User: A tryptophan on a helix stands out in this site, alongside a stretch of strands and a loop bearing a tyrosine. The target is a SLAP domain-containing protein from Virgibacillus, possibly one domain of it, and the binder is a 94-residue miniprotein.

Target: MKQKLQFEPAWDKTISKRDRREIEQTFDSLISLPKSGIHFSLLRQAKNYQNSLLLTVLIHNRNSEPFVFDNPVLQYRMDDLIFARHAFVFSYTIPKKTSLPWTFIFPAGTYTEQATRLQGKLEIAARLA

Starting binder: MKYKLKLKAEKDGMTLSIKKDNVKGSVFIEKEQEELVKAVVEEYDGKILSEEELKELKKAVEEKVEEYEKSGHGTMILLFSDILKAIEKVLASN

The two are predicted to dock like this:
């Protein structure tokens, strides 16, 4: 079964042709990802006027089964440097072999200033005890 | 205080500008998103606004940011956040 690119209705209604093309191109590069597991491809890193860090990603479920996010802890890291770590209110089931765009918002105080200048990697992190 | 809001057509979109005296905030809006922005700002296009009217527009834009935050739509969050920043830049110049 081939990986599918899916858009939530709110995205589908508002996304520009240029942004859709960029997402599709990032999706086409998924062949370089491992053939199983949950992965994130960074689409955009930005800061809003309230000093929240916005990470727009493609979420890839490369598994043959649906994956359930239940308020995950995500971290944004480059090598050994953790730029940001946050527990998200995000309950979502990603269908098997499906990729979908989403923006995770890291509030002010949850990320270091390196996160605004350097490109890291988003990943699921272990919950703190 | 008096503020002027203008939408200017461009080749591949439009520019929203908000001015007071020598202070200007501006945002480029891509063609595909023009109608979504116009739904919020078009009634003010070409008009001189009072501070109260500009604050009403600010609130309407804040509501759009909140709407797109709930759907995780980063591009629209950033677009309307940029519009908020332009409004606040001009308001802060009082």
């Amino acid at each position: 079964m081939k990986q599918k690119l899916q858009f939530e209705p709110a995205w589908d209604k508002t996304i520009s042709k240029r942004d859709r093309r960029e997402i599709e191109q990032t999706f086409d590069s998924l062949i370089s990802l491992p053939k199983s597991g949950i992965h994130f491809s960074l689409l955009r890193q930005a800061k809003n006027y309230q000093n929240s860090l916005l990470l727009t990603v493609l979420i890839h479920n490369r598994n043959s089964e649906p994956f359930v996010f239940d308020n995950p802890v995500l971290q944004y890291r480059m090598d050994d440097l953790i730029f940001a770590r946050h527990a998200f209110v995000f309950s979502y089931t990603i269908p098997k072999k499906t990729s979908l765009p989403w923006t995770f918002i890291f509030p002010a105080g949850t990320y270091t200033e390196q996160a605004t200048r350097l490109q890291g990697k988003l990943e699921i992190a272990a919950r703190l005890a | 205080m008096k503020y002027k809001l203008k939408l200017k057509a461009e080749k591949d979109g439009m520019t929203l500008s908000i001015k007071k005296d020598n202070v200007k905030g501006s945002v480029f809006i891509e063609k595909e998103q023009e109608e979504l922005v116009k739904a919020v700002v078009e009634e003010y296009d070409g008009k001189i606004l009072s501070e109260e009217e500009l604050k009403e527009l600010k609130k309407a834009v804040e509501e759009k940011v909140e709407e797109y935050e709930k759907s995780g739509h980063g591009t629209m969050i950033l677009l309307f956040s940029d519009i908020l920043k332009a409004i606040e830049k001009v308001l802060a110049s009082n």

How do they meet?

Model: All structures and binding effects here are computational predictions, with no experimental measurements behind them. The binder's loop at Gly72 and His73 lies against the target's Trp11 and Thr103. Its first helix meets target Thr14, Ser16 and Lys17, while its third crosses target Ala46 and Leu54 toward Tyr49. Each mutant is made from, and compared with, the incumbent, the best design so far.

User: What does E32Q+S71R+I77L do to the binder?

Model: Predicted affinity decreases. Originally, Glu32 rests against target Ser16 and Lys17, Ser71 makes a backbone hydrogen bond to target Trp11, and Ile77 touches target Leu54. The mutant has no reliable placement, so neither its new contacts nor the responsible change can be identified.

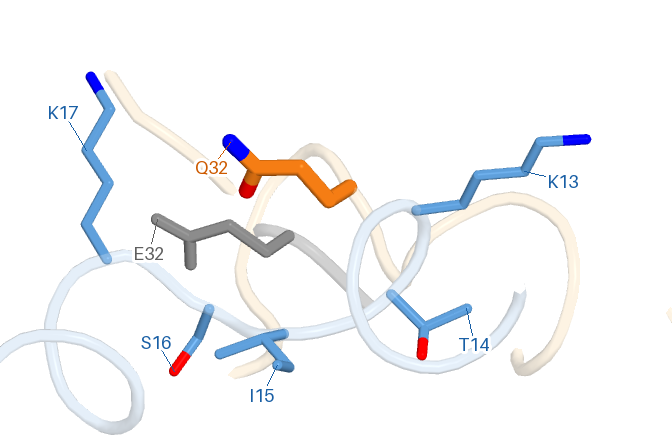
E32Q beside target Thr14, Ser16 and Lys17, with the old side chain gray, the new one orange and target residues blue. Throughout, dashed lines are the polar contacts of just the one model drawn; a bond that most other predictions lack is treated as absent in the text.

User: And L36I+H73N+M76E?

Model: Predicted affinity holds about steady. Asn73 preserves histidine's contact with target Trp11 and hydrogen bond to Thr14, and bonds to the Ala10 backbone. Ile36 loses leucine's contact with target Thr14. Glu76 keeps methionine's but puts negative charge near target Asp19. Gains and losses may cancel.

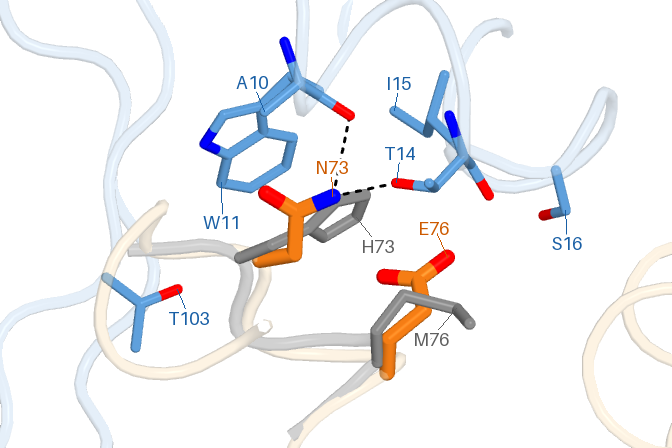
H73N and M76E with target Ala10, Trp11 and Thr14.

User: What about T75R+L78W?

Model: The pair is expected to reduce affinity. Thr75 only grazes target Asp19 and Arg44, while Leu78 sits on target Ala46 and Leu54. Both replacements are bulkier, so crowding is plausible, but the modelled complex is too uncertain to show it.

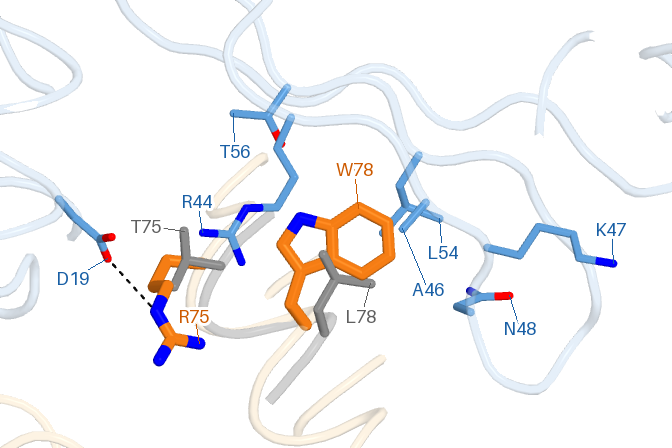
L78W and T75R near target Asp19, Arg44, Ala46 and Leu54.

User: How does L78Y fare?

Model: It is computed to be roughly neutral. Tyrosine keeps leucine's contacts, reaches target Arg44 and hydrogen-bonds to target Thr56. A ring evidently fits, though the added contacts bring no net benefit.

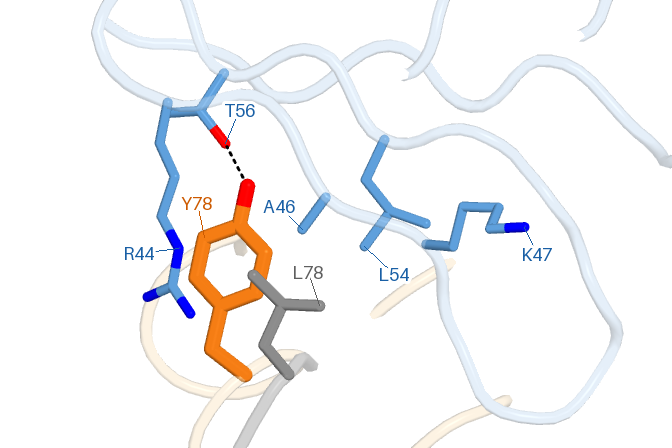
L78Y among target Arg44, Ala46, Leu54 and Thr56.

User: E69D?

Model: This change is computed to be unfavorable. Glu69, in the second helix, lies against target Ile105, and with aspartate no dependable binding arrangement emerges. Since the charge is the same, glutamate's extra methylene may be what suits that hydrophobic neighbor.

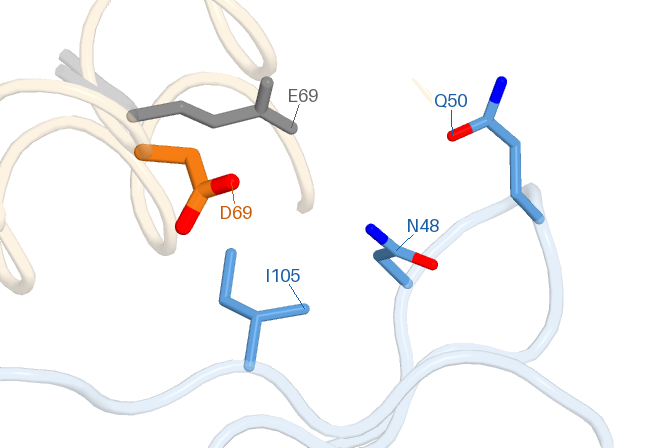
E69D near target Asn48, Gln50 and Ile105.

User: What happens with L78I?

Model: Predicted affinity barely moves. Isoleucine keeps target Ala46 and trades Leu54 for Arg44, while binder Ile77 picks up target Thr103. This patch seems to accept either branching pattern.

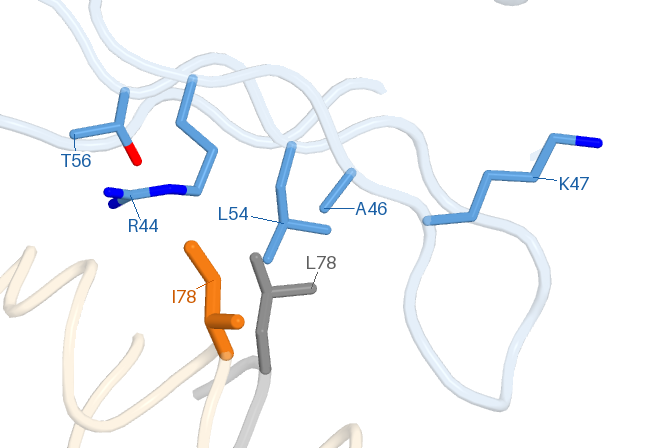
L78I with target Arg44, Ala46 and Leu54.

User: And G74S+E88Q?

Model: Little effect on affinity is expected. Ser74 retains glycine's backbone bond to target Thr103 and adds side-chain hydrogen bonds to Thr56 and Thr103. Gln88, like glutamate, only brushes target Tyr49. The new bonds may merely repay the cost of stripping water from the hydroxyls.

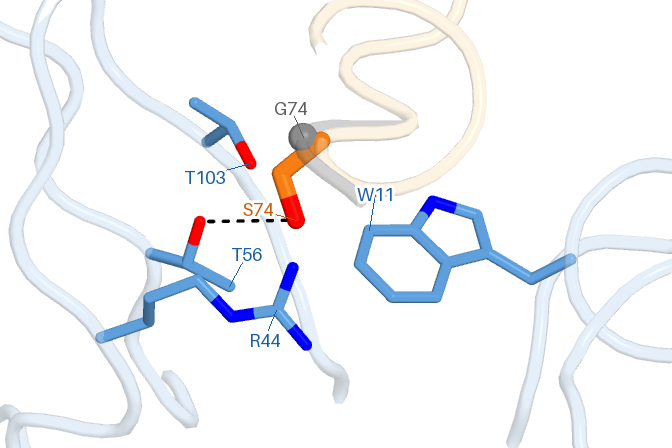
G74S beside target Thr56 and Thr103.

User: What does G72L do?

Model: Predicted affinity decreases. Gly72 uses its backbone to hydrogen-bond with target Trp11 and Thr103, and the leucine mutant cannot be placed with confidence. This close approach may need glycine's small size or its backbone freedom.

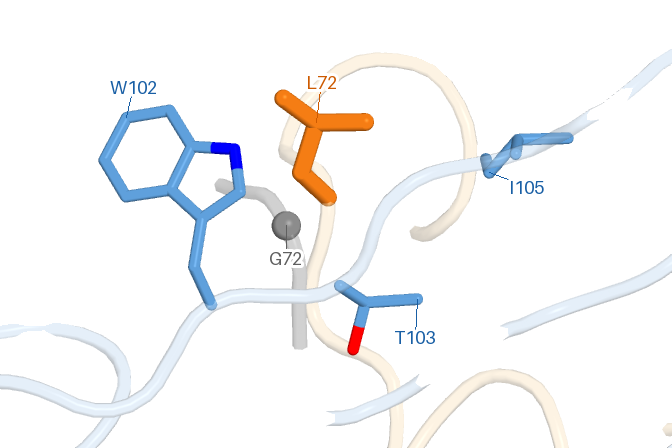
G72L near target Trp102, Thr103 and Ile105.

User: V65H?

Model: Predicted affinity increases greatly, and this mutant becomes the incumbent. Val65, in the second helix, makes no lasting target contact. Histidine hydrogen-bonds to target Asn48 and leans against Tyr49, plausibly because its polar ring suits both an amide and an aromatic neighbor. Binder Ser81 and Lys85 also engage Tyr49, and the gain comes despite Gly72 losing its bond to target Trp11.

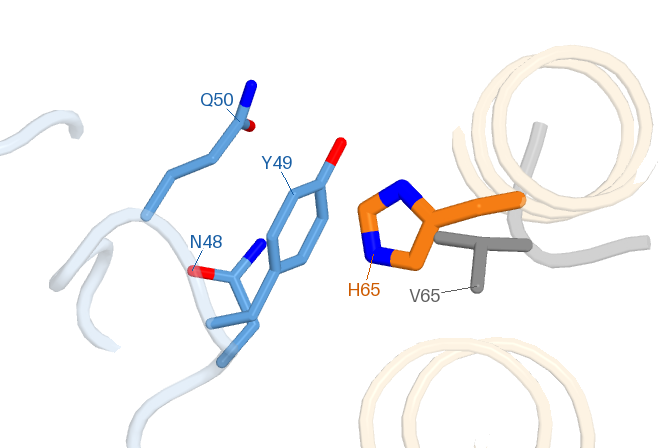
V65H with target Asn48, Tyr49 and Gln50.

User: How about G72A+L78H?

Model: Together they are computed to be unfavorable. Ala72 keeps a backbone bond to target Thr103 and touches Trp102. His78 meets the same target residues as leucine: Arg44, Ala46 and Leu54. The contacts reveal no clear cause, though loop strain or a polar ring on a greasy patch could contribute.

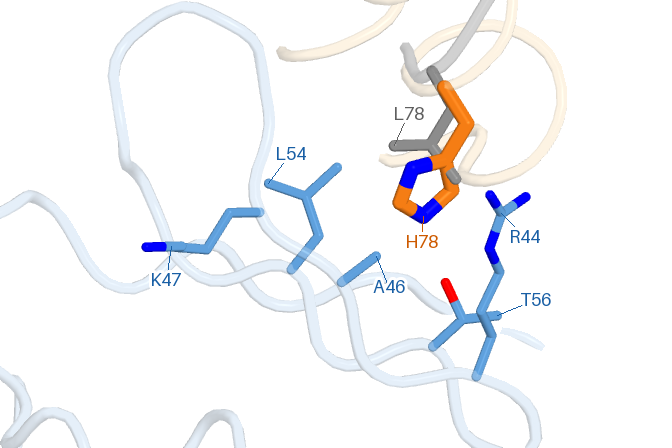
L78H among target Arg44, Ala46 and Leu54.

User: E32N+I77A+K85Q?

Model: These are expected to reduce affinity sharply. Ala77 loses isoleucine's contacts with target Leu54 and Thr103. Asn32 gives up target Ser16 but bonds to the backbone of Thr14 and Ile15, and Gln85 stays on target Tyr49. Lost hydrophobic contact at 77 is a likely contributor, though it is not isolated.

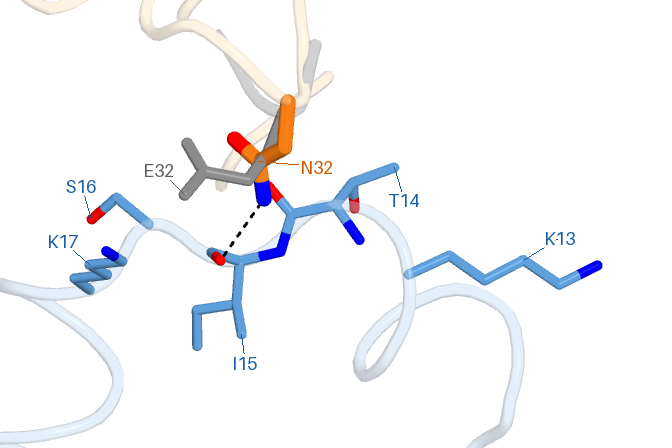
E32N near target Thr14, Ile15 and Ser16.

User: What of E62Q+H73F+L84K?

Model: Predicted affinity decreases steeply. Phe73 gives up histidine's hydrogen bonds but touches target Ala10, Trp11, Thr14 and Ile15. Lys84 only skims target Tyr49, where leucine sat snugly, and Gln62 loses glutamate's faint contact with it. Binder His65 also lets go of target Asn48 and Tyr49, so the damage may lie around that loop.

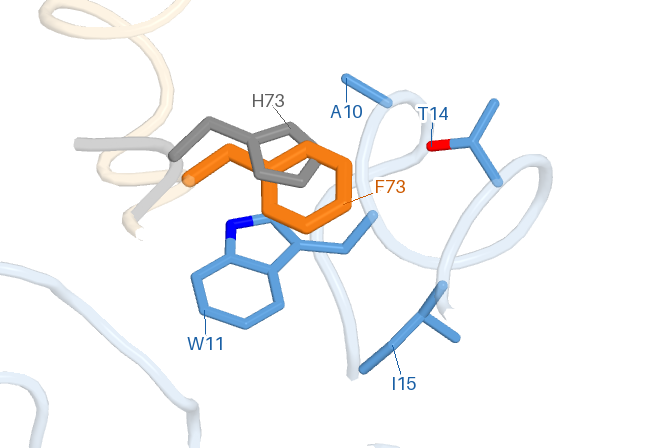
H73F with target Ala10, Trp11, Thr14 and Ile15.

User: And H65F?

Model: It is expected to reduce affinity. Phenylalanine touches target Asn48 and Tyr49 but cannot form histidine's hydrogen bond to Asn48. That suggests the ring's polar nitrogen matters as well as its shape.

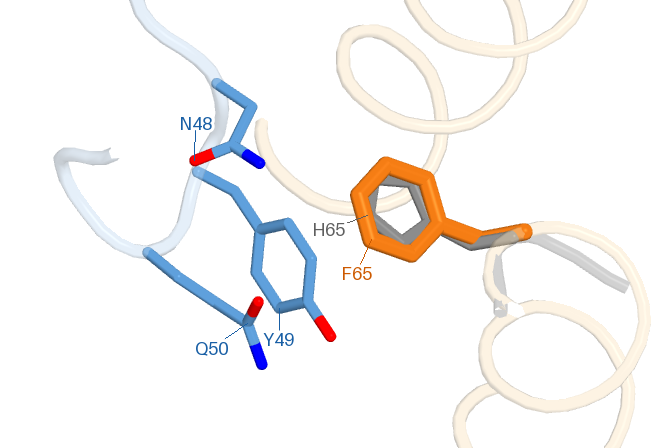
H65F beside target Asn48 and Tyr49.

User: What does E30S+H73M give?

Model: The result is computed to be unfavorable. Ser30 sits closer to target Ser16 than glutamate does. Met73 still touches target Ala10 and Thr14, but loses histidine's hydrogen bonds and its contact with Trp11. Leaving that tryptophan may be costly, although both changes remain suspects.

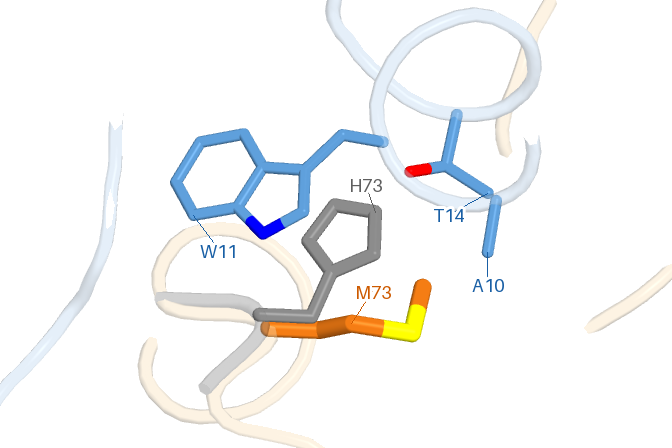
H73M near target Ala10, Trp11 and Thr14.

User: I48E+E88M?

Model: This pair is expected to enhance affinity, and both changes enter the incumbent. Met88 settles against target Tyr49, which glutamate hardly reaches, and its flexible nonpolar chain suits an aromatic ring. Binder position 48 stays off the target before and after. Met88 is thus the more apparent explanation, but an indirect effect of Glu48 is possible.

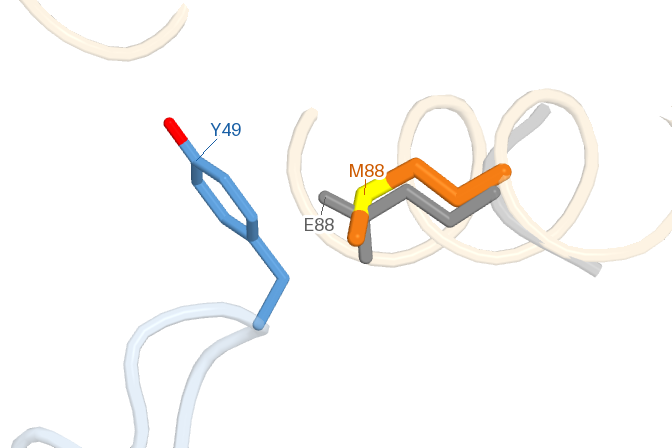
E88M next to target Tyr49.

User: How does L78F compare?

Model: Predicted affinity decreases. Phenylalanine meets target Arg44, Ala46 and Leu54 just as leucine does, but binder Gly72 loses a hydrogen bond to target Thr103. The ring may nudge the binder without tyrosine's compensating bond to Thr56, although tyrosine was assessed in an earlier incumbent.

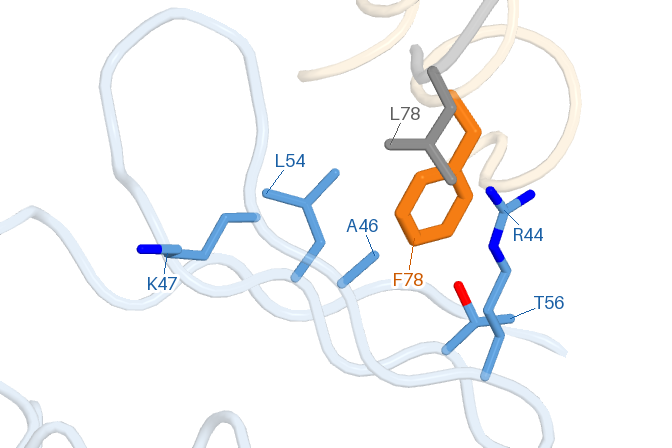
L78F among target Arg44, Ala46, Leu54 and Thr56.

User: And E30Q+E32D+S71V?

Model: Predicted affinity is essentially unchanged. Gln30 keeps the hydrogen bond to target Ser16, shedding both a salt bridge with Arg18 and a repulsion from Asp19, which may offset each other. Asp32 leaves target Ile15 and bonds to the Lys17 backbone. Val71 replaces serine's glancing contacts by touching target Ala10 and making a backbone bond to Trp11.

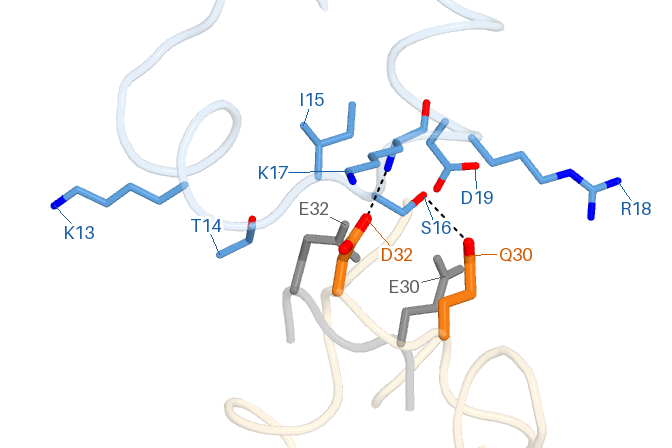
E32D and E30Q near target Ser16, Lys17, Arg18 and Asp19.

User: What about E32D+Q33Y+H73F?

Model: Predicted affinity increases, making this the incumbent. Gln33 only bonds to the backbone of target Thr14, whereas Tyr33 lies along Thr14, Ile15 and Ser16 and hydrogen-bonds to Ser16 and Asp19. Phe73 trades histidine's hydrogen bonds for broader contact, from target Ala10 and Trp11 to Thr14 and Ile15. Asp32 keeps target Ser16 but not Ile15.

The rings may together cover this partly nonpolar stretch, though no change is isolated. Phe73 also appears in an earlier mutant with much lower predicted affinity, so its accompanying changes matter.

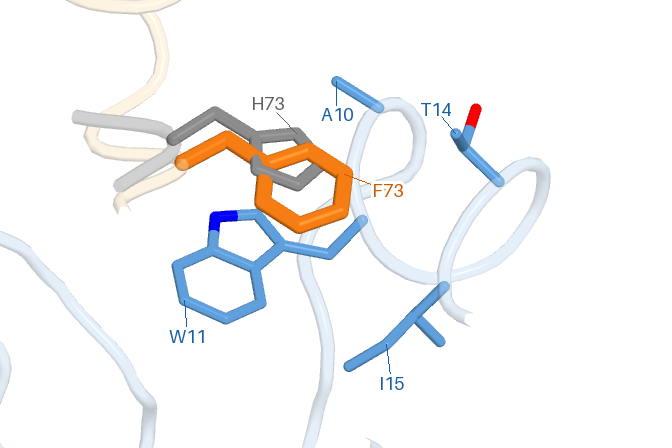
H73F against target Ala10, Trp11, Thr14 and Ile15.

User: S50T+H65V+L78I?

Model: The combination is computed to be unfavorable. Val65 gives up histidine's contacts with target Asn48 and Tyr49, and binder Ser81 loses its hold on both. Ile78 exchanges target Arg44 for Asn48, while binder position 50 remains off the interface. Given the earlier single changes at 65 and 78, losing histidine is the likeliest cause.

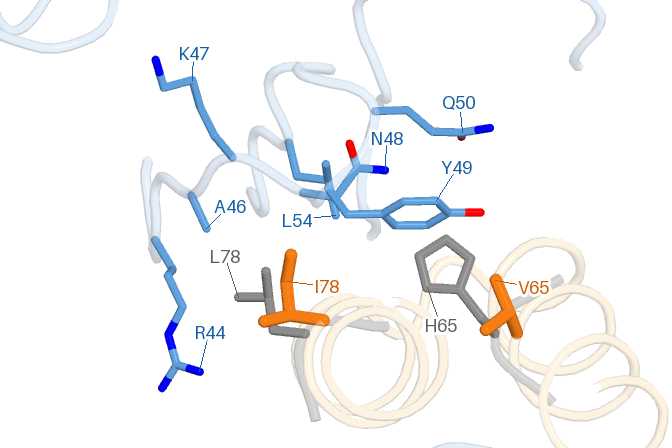
L78I and H65V with target Ala46, Asn48, Tyr49 and Leu54.

User: Which design comes out best overall?

Model: The one carrying E32D+Q33Y+I48E+V65H+H73F+E88M. Its predicted affinity is far above that of the start, and its interface is modelled with confidence.

Final binder: MKYKLKLKAEKDGMTLSIKKDNVKGSVFIEKDYEELVKAVVEEYDGKELSEEELKELKKAVEEKHEEYEKSGFGTMILLFSDILKAIMKVLASN

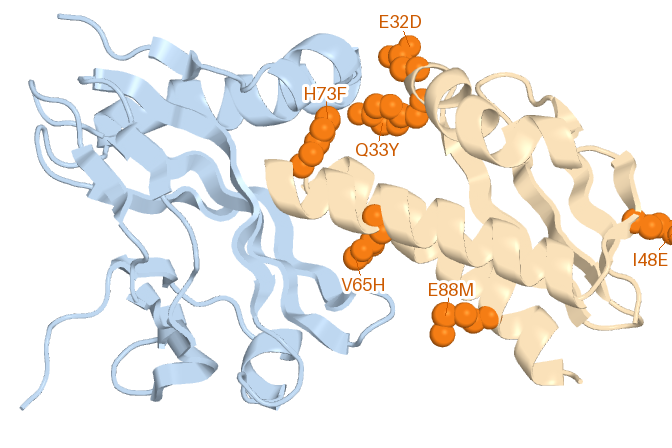
The final complex, with the target pale blue, the binder pale orange and side chains that differ from the start as orange spheres.

User: So what does this target want from a binder?

Model: The predictions most clearly favor histidine at binder position 65, a ring that hydrogen-bonds to target Asn48 while touching Tyr49. Binder Ser81, Leu84, Lys85 and Met88 complete the hold on that loop, with nonpolar side chains apparently suiting 84 and 88.

Across the target's strands, they favor Gly72 for a close backbone approach to Thr103, Glu69 reaching Ile105, and medium aliphatic residues at 77 and 78 over Leu54 and Ala46. Along target Ala10 to Asp19, they favor Tyr33 and Phe73, supported only as a set with Asp32.

They disfavor valine or phenylalanine at 65, aspartate at 69, leucine at 72 and phenylalanine at 78. On evidence from combined changes alone, they also argue against alanine at 77, methionine at 73, lysine at 84, and histidine or tryptophan at 78.